# Side-chain substitutions in a minibinder for a Ras-associating domain

The target is a Ras-associating domain-containing protein from Clupeocephala.

Target sequence: MELKVWVDGALRVVCGLSQNTSCQDVVISLAQAIGQTGRYVLIMKVRGTERPLVADECPLQQLVQLGQLASEVQFILRRNGSVLRNGPQEEEISAVK

Starting minibinder sequence: NSSGLPLPVEERNSPAMRAIMRYVRRLERKGFSLEEIKEKGRRWAERNVKSPRDREDIAFYLNMLN

Folding the sequences together gives this model.
């Protein structure tokens, strides 16, 4: 299975996903491919509504739950370095080395 | 994560995405401002791109320019 994710204005495709692949696995794989460590949020966007995914959520399972809306979903990887912070956010995923 | 290895990642660009990126580079070489480039890019997409998905991808790309 494949997942399309927007990263820094480029479309990246994560390959080899299963229904049990976590958001954390996706974020770590993307961060390694772009060569940048840091803190990230994986955003699921549907018809202008954005929802951050937490580390243990599985993106393919989220698509199944959306049914026919799944074809309209965009995933966006957002690096958390310019966002207002009130402490650690539960959607924030650390990608190191 | 069954293997401990990261999942494979590849870059994919649609023909429409490649076309808008070439257009933006041309505008940059001509010395247009960032805001002019974004506006010209949006108008280009309105004229040249029919796919709603490609239009959304291009709009996101243009908004990410800095």

All structures and outcomes described here are computed predictions, and none is an experimental measurement.

## Step 1: F60I

F60I, in the binder's third helix, is predicted to be tolerated, with essentially no change in binding. Phe60 rests against target Trp6 and Ile76, whereas isoleucine keeps Trp6 and meets Gln74 instead. An aliphatic side chain apparently covers this surface about as well as phenylalanine. The starting design remains the parent sequence, the running best against which a variant is compared.

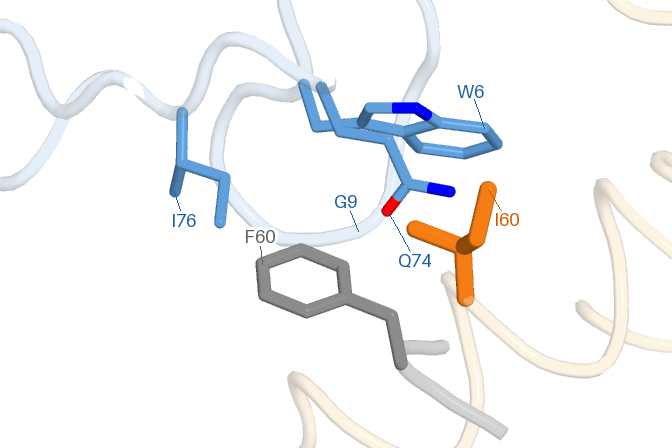
F60I with target Trp6, Gln74 and Ile76, showing the old side chain in gray, the new one in orange and target residues in blue. Only one of the repeated predictions is pictured each time, with dashes for its possible hydrogen bonds; some don't hold up in repeat predictions, and the text doesn't count them.

## Step 2: V9A

With V9A, in the binder's strand, predicted binding is about the same. Val9 lies against target Arg12 and Val14 and the helical residues Ser29, Leu30 and Ala33. Alanine reaches only Val14 and Leu30, while binder Glu11 gains a salt bridge to target Arg12, which may offset the lost packing. Valine is kept.

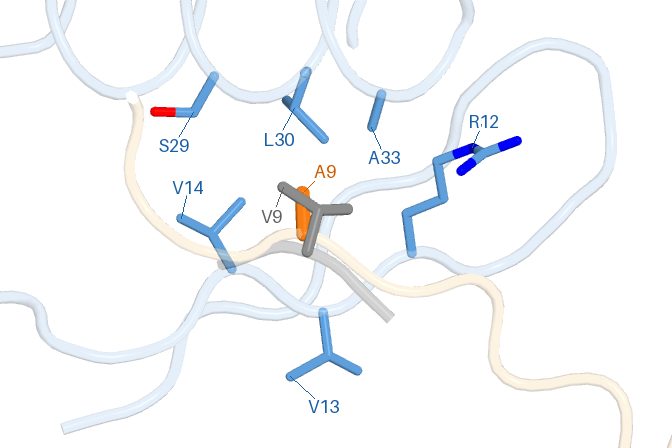
V9A beside target Arg12, Val14, Ser29, Leu30 and Ala33.

## Step 3: F60Y

F60Y is predicted to bind far better. The ring stays on target Trp6 and trades Ile76 for Lys4, Leu11 and Gln74, and the residue now hydrogen-bonds to the backbone of Lys4 and Phe75. Binder Met17 loses its contact with Trp6. The likely advantage is that tyrosine combines a broad packing surface with a hydroxyl able to satisfy exposed backbone groups. F60Y enters the parent sequence.

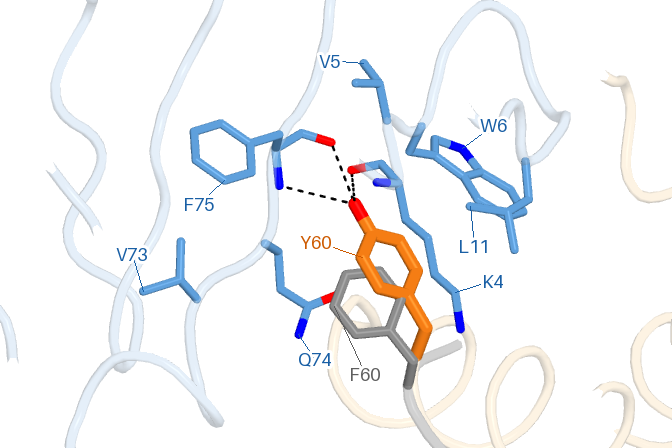
F60Y among target Lys4, Trp6, Leu11, Gln74 and Phe75, with the old binder laid onto the new pose.

## Step 4: E10R

Predicted binding is weaker with E10R, in the binder's strand. Both residues make a backbone hydrogen bond with target Val13, and arginine adds a salt bridge to Glu2. The contacts do not explain the loss, but they show that an extra charge pair need not improve a design. Glu10 stays.

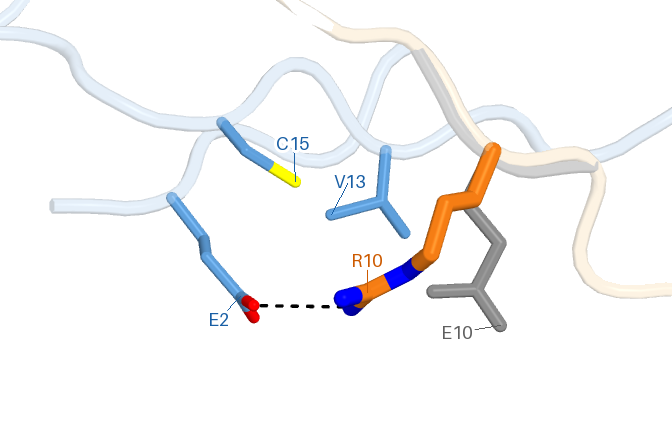
E10R near target Glu2, Val13 and Cys15.

## Step 5: P8K

P8K, also in the strand, gives a predicted loss. Lysine preserves the backbone hydrogen bond with target Cys15 but lacks proline's packing against it. The neighboring binder residues rearrange: Pro6 leaves target Ser29 and Gln32, and Leu7 gives up its hydrogen bond to Ser29 while meeting Gly16, Thr21 and Asp25. Proline's rigid ring probably helps position this segment, and it is retained.

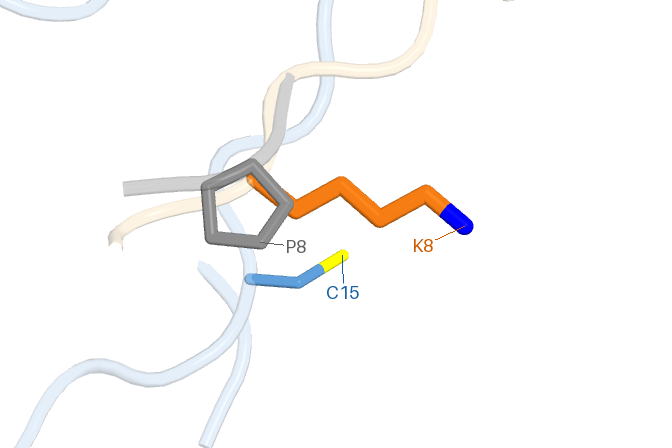
P8K next to target Cys15.

## Step 6: S2K/M64K

The pair S2K/M64K is predicted to bind worse. Binder position 2, in a loop, makes no persistent target contact as either residue. In the third helix, Met64 touches target Trp6 and makes a backbone hydrogen bond with Lys45; lysine keeps Trp6 and adds Gln74 but loses that bond. Placing a positive charge here may be unfavorable, although the effects of the two substitutions cannot be separated. Neither is adopted.

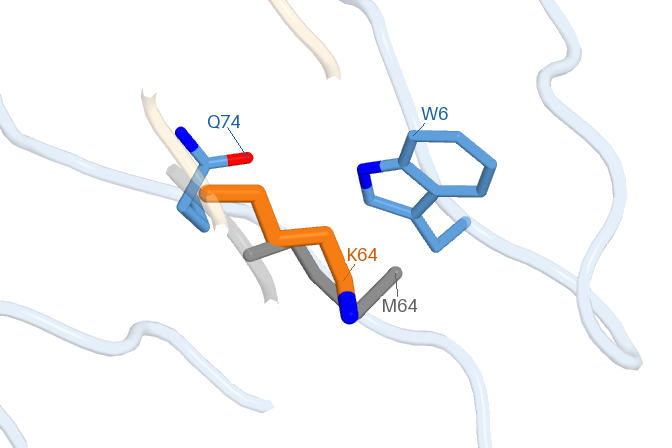
M64K with target Trp6 and Gln74.

## Step 7: R12A

R12A, in the loop after the binder's strand, is predicted to be damaging. Binder Arg12 forms a salt bridge with target Glu2 and lies across Leu11 and Val13, despite the nearby positive charge of Lys4. Alanine retains the packing and backbone hydrogen bond with Leu11 but reaches neither Glu2 nor Val13. Binder Arg53 takes over the pairing with Glu2, which suggests that arginine at position 12 supplies more than a salt bridge. The parent sequence is unchanged.

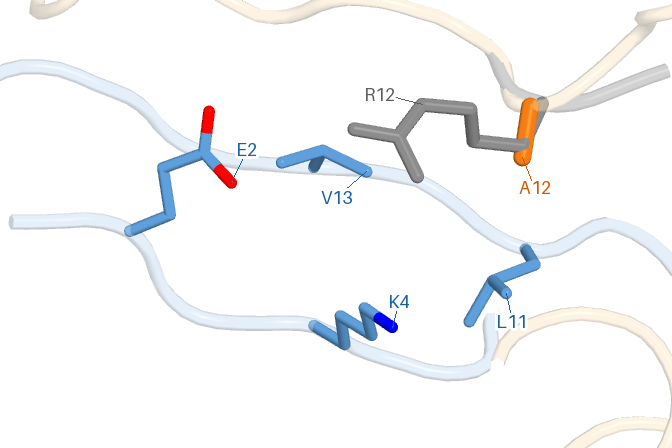
R12A facing target Glu2, Lys4, Leu11 and Val13.

## Step 8: Y61W

A large predicted loss follows Y61W, in the third helix. Tyrosine and tryptophan both sit against target Trp6, so the contacts offer no clear explanation. The bulkier indole may fit poorly, or the tyrosine hydroxyl may matter within the binder. Tyr61 is kept.

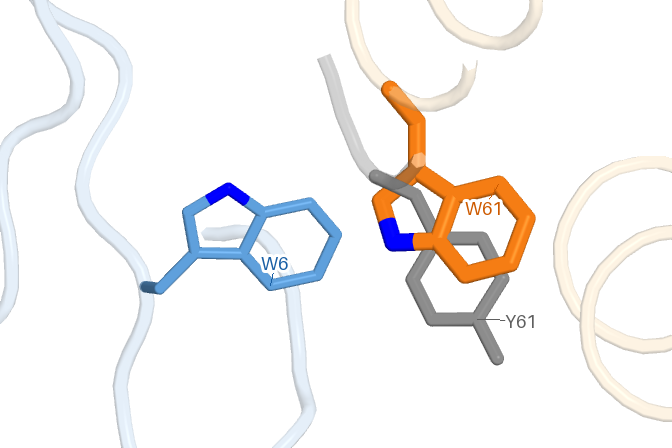
Y61W against target Trp6.

## Step 9: E56K

E56K, in the same helix, is predicted to bind much worse. Glu56 forms a salt bridge with target Lys4, whereas lysine finds no lasting partner on the target. Reversing the charge removes an attraction and probably introduces repulsion, so this part of the helix appears to need an acidic side chain. Glu56 remains.

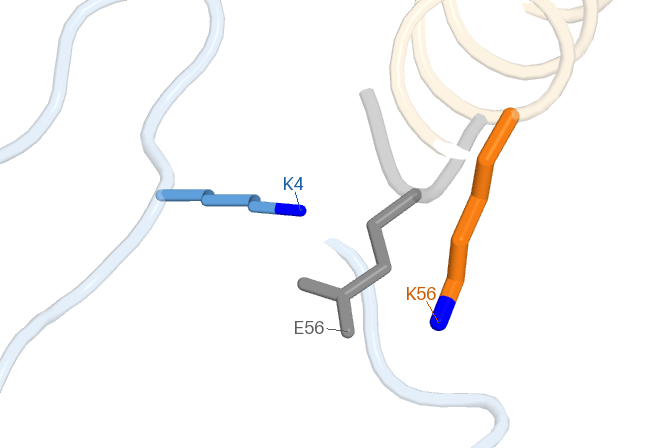
E56K near target Lys4.

## Step 10: E11D

E11D, at the end of the binder's strand, is predicted to be advantageous. Glu11 leans on target Arg12, while the shorter aspartate only grazes Leu11 and Arg12. Nearby, binder Asn13 gains contact with target Ala10, and Glu10 settles against Cys15, though close to the like charge of Glu2. In the third helix, Asp57 loses its salt bridge to target Lys4, and Tyr60 loses its hydrogen bond to Lys4 and its contact with Gln74.

These mixed changes do not readily account for the gain. Aspartate may better suit the backbone shape where strand turns into loop. E11D is carried forward.

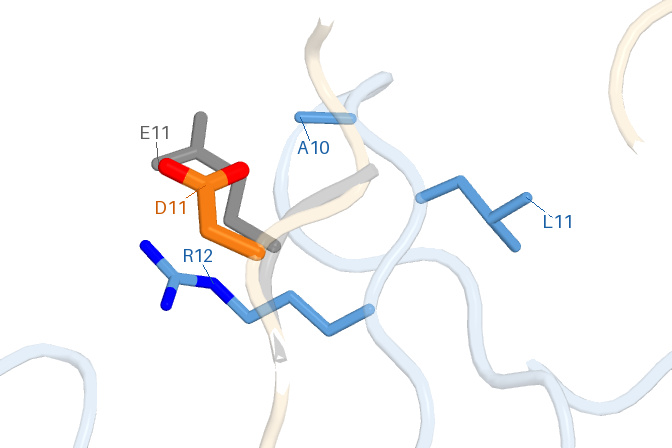
E11D beside target Ala10, Leu11 and Arg12.

## Step 11: L7M/M64A

Predicted binding is stronger with L7M/M64A. In the binder's strand, Met7 keeps leucine's contacts with target Val14 and Leu17 and its backbone hydrogen bond to Ser29, and extends its packing to Thr21, Asp25, Val26 and Ser29. In the third helix, Ala64 touches target Glu72 and Gln74, just as Met64 does in the parent sequence.

Elsewhere, binder Asn13 gains a backbone hydrogen bond with target Leu11, Asp57 recovers its salt bridge to Lys4, and Tyr60 bonds to the backbone of Val73. Flexible methionine plausibly fills the space between the target's strand and helix more fully than leucine, but neither substitution is tested alone. Both join the parent sequence.

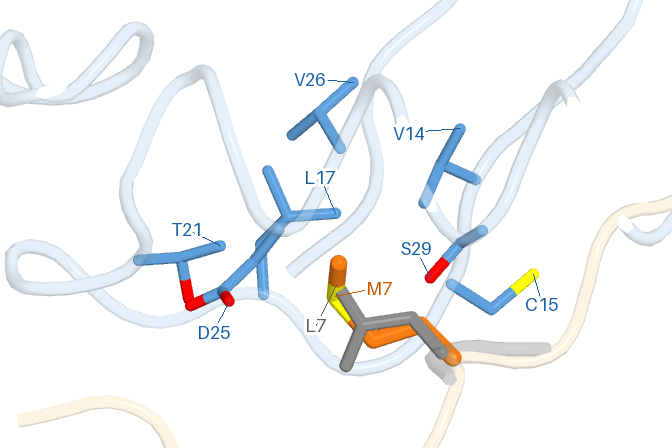
L7M among target Val14, Leu17, Thr21, Asp25, Val26 and Ser29.

## Step 12: R12L

R12L is predicted to be severely damaging. In the parent sequence, binder Arg12 lies on target Leu11 and Val13 and keeps its backbone hydrogen bond with Leu11, but shows no salt bridge to Glu2. The leucine variant cannot be placed reliably on the target. As with alanine, the loss suggests that arginine's reach or charged tip matters and that nonpolar character is not enough. Arginine stays.

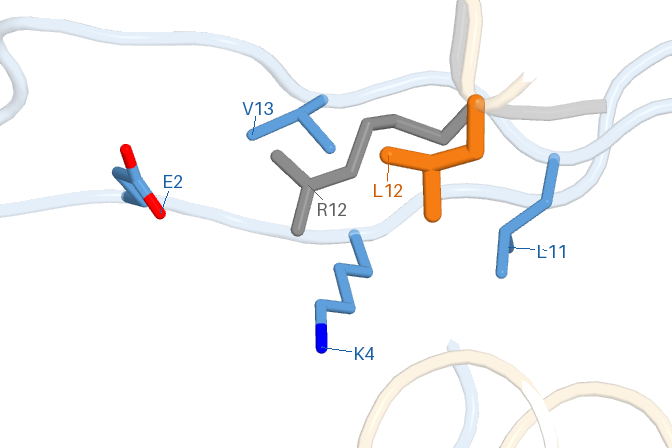
R12L with target Glu2, Lys4, Leu11 and Val13.

## Step 13: E10S/N66V

E10S/N66V makes predicted binding much weaker. Ser10 holds the strand's backbone hydrogen bond with target Val13 but loses the contact with Cys15. At the binder's C-terminus, Asn66 rests on target Arg47, whereas valine only brushes Lys45. The hydrogen bonds from binder Asn13 to target Leu11 and from Tyr60 to Val73 also disappear, as does Ala64's contact with Glu72. The interface seems to loosen widely, and either substitution could be responsible. Both are discarded.

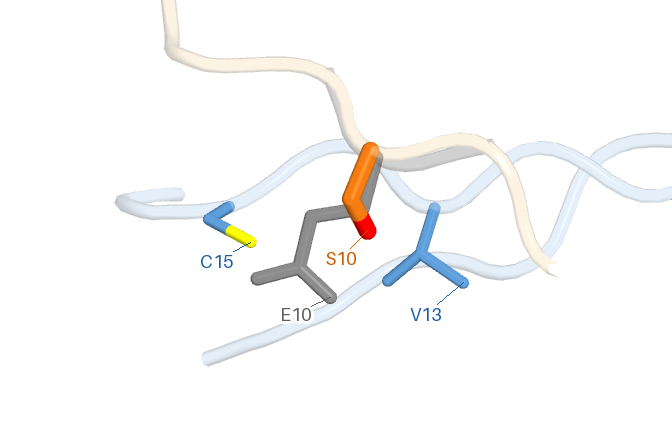
E10S next to target Val13 and Cys15.

## Step 14: E10L

The single substitution E10L is predicted to bind far worse. Glu10 pairs through its backbone with target Val13 and touches Cys15; with leucine, the binding arrangement becomes too uncertain to assign contacts. Every replacement tried here removes the negative charge near target Glu2, yet none of those variants improves. Glutamate may support the binder's own structure, though the contacts cannot establish this. It is retained.

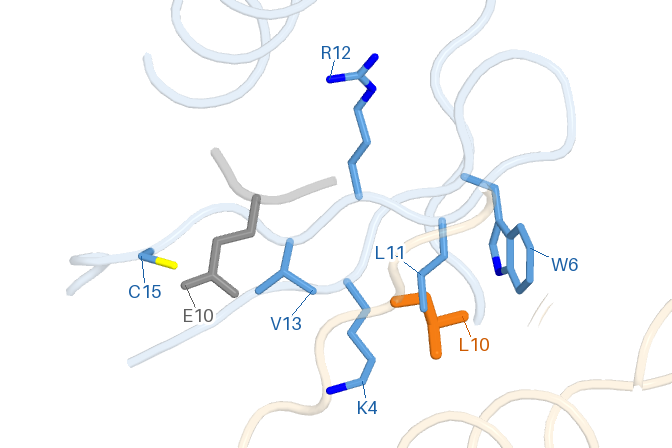
E10L near target Leu11, Arg12, Val13 and Cys15, with the variant laid onto the earlier design's pose.

## Step 15: R12Q/Y61R

For R12Q/Y61R, the predicted loss is large. The pair replaces both the loop arginine lying on target Leu11 and Val13 and the helical tyrosine lying on Trp6, and no dependable bound structure results. Glutamine is shorter than arginine and uncharged, while arginine at position 61 exchanges an aromatic ring for a charge. Both positions are sensitive to single substitutions, so either could contribute. The parent sequence stands.

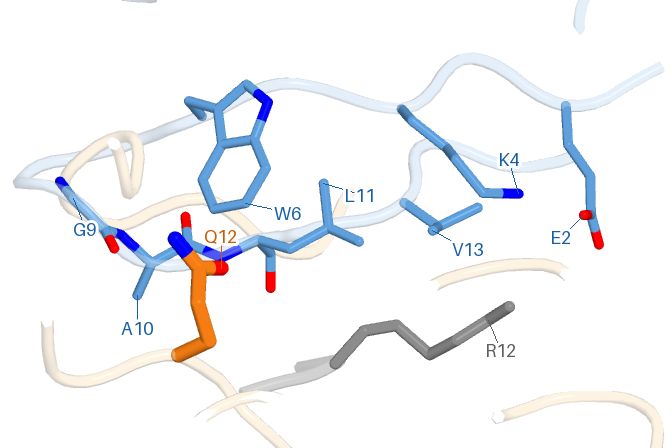
R12Q near target Glu2, Lys4, Leu11 and Val13, with the variant laid onto the earlier design's pose.

## Step 16: R12M/E56T

R12M/E56T is predicted to be highly damaging. Methionine offers a long side chain for the surface of target Leu11 and Val13 but lacks arginine's guanidinium group. Threonine cannot reproduce the salt bridge between binder Glu56 and target Lys4. With the variant's position on the target unresolved, these remain possible causes that cannot be told apart. Neither substitution is kept.

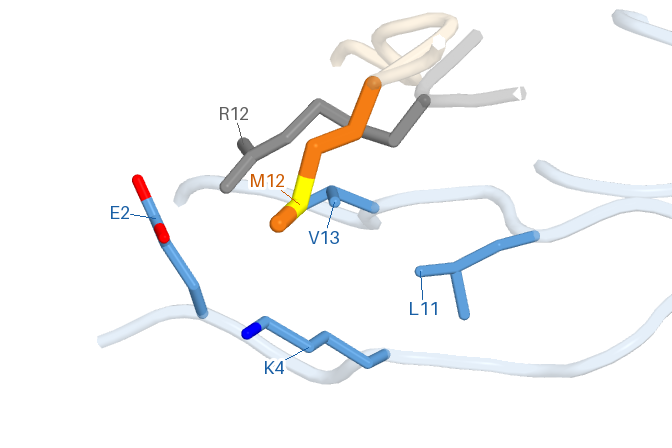
R12M beside target Glu2, Lys4, Leu11 and Val13.

## Step 17: Y60H

With Y60H, predicted binding is far weaker. Tyr60 spans target Lys4 and Trp6 and hydrogen-bonds to the backbone of Val73, while histidine keeps only Lys4. Binder Ala64 also leaves target Gln74, and new contacts from Arg12 to target Glu2 and from Asn66 to Gly48 do not compensate. Phenylalanine, isoleucine and tyrosine all reach Trp6, so the small, polar imidazole probably gives up useful nonpolar packing as well as the hydrogen bond. Tyr60 stays.

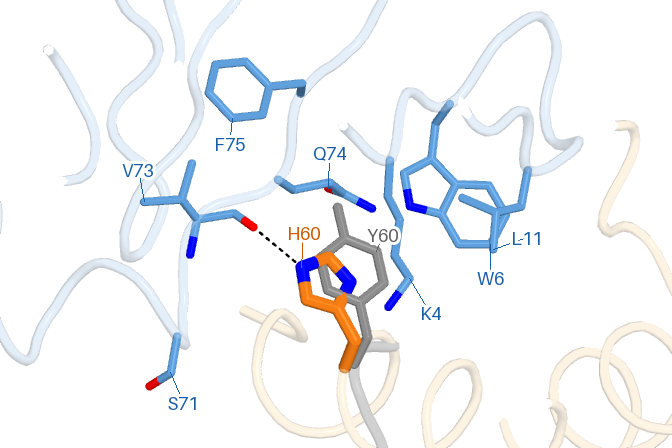
Y60H among target Lys4, Trp6, Val73 and Gln74.

## Step 18: D57E

Binding is predicted to be much worse with D57E, in the third helix. Asp57 forms a salt bridge with target Lys4 and touches Leu11; the glutamate variant yields no trustworthy placement. Because the charge is conserved, the extra methylene is the likely cause, perhaps by crowding the site or displacing the carboxylate. Aspartate is retained.

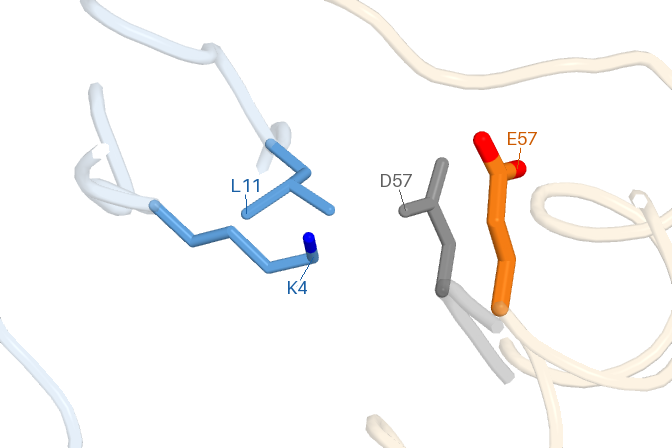
D57E near target Lys4 and Leu11, with the variant laid onto the earlier design's pose.

## Step 19: V9E/D11K

V9E/D11K, both in the binder's strand, brings a steep predicted loss. The model settles on no reliable complex. Glutamate would bring a charge into the largely nonpolar site formed by target Val14, Leu30 and Ala33, and lysine would put a positive charge beside target Arg12. Both are plausible penalties, but neither is isolated. The pair is not adopted.

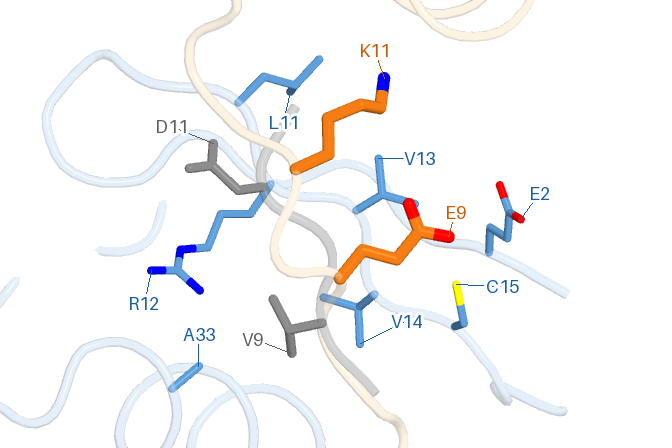
V9E/D11K with target Leu11, Arg12, Val14 and Ala33.

## The resulting design

The best design is the one from step 11, carrying L7M/E11D/F60Y/M64A. It is predicted to bind far better than the starting sequence, and its interface is modelled with confidence.

Final sequence: NSSGLPMPVEDRNSPAMRAIMRYVRRLERKGFSLEEIKEKGRRWAERNVKSPRDREDIAYYLNALN

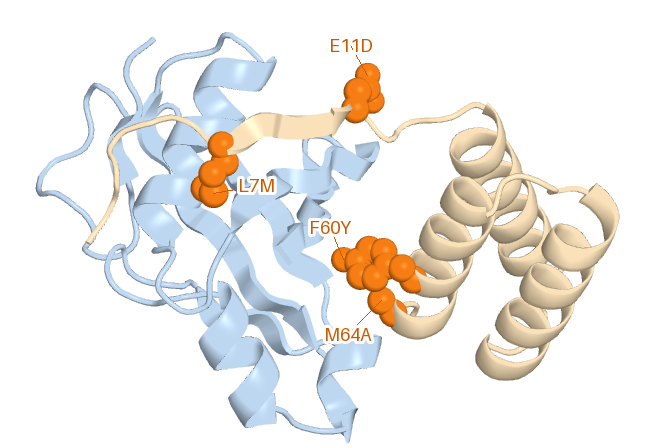
The whole final complex, with the target in pale blue, the binder in pale orange and side chains that differ from the start as orange spheres.

## What the predictions favor

The predictions favor a binder whose strand and following loop pair, backbone to backbone, with target Cys15, Val13 and Leu11. Along this stretch they favor proline at position 8, glutamate at 10, aspartate at 11 and arginine at 12, even though Glu10 and Arg12 each sit near a like charge on the target. Nonpolar side chains at positions 7 and 9 suit the space between the target's strand and helix. Methionine at 7 is supported only in combination with alanine at 64, and either valine or alanine serves at 9.

On the binder's third helix, the predictions favor Glu56 and the shorter Asp57 facing target Lys4, with tyrosines at 60 and 61 covering Trp6. Tyrosine at 60 gives the largest single predicted gain, probably by joining packing to hydrogen bonding with the target's backbone.

The predictions disfavor replacing binder Pro8, Glu10 or Arg12, reversing the charge at 56, lengthening the acid at 57, and placing histidine at 60 or tryptophan at 61. Charge at 9 and lysine at 11 or 64 are also suspect, though seen only in paired substitutions. Against this target, conserving a side chain's chemical class or adding a salt bridge does not ensure that predicted binding is preserved.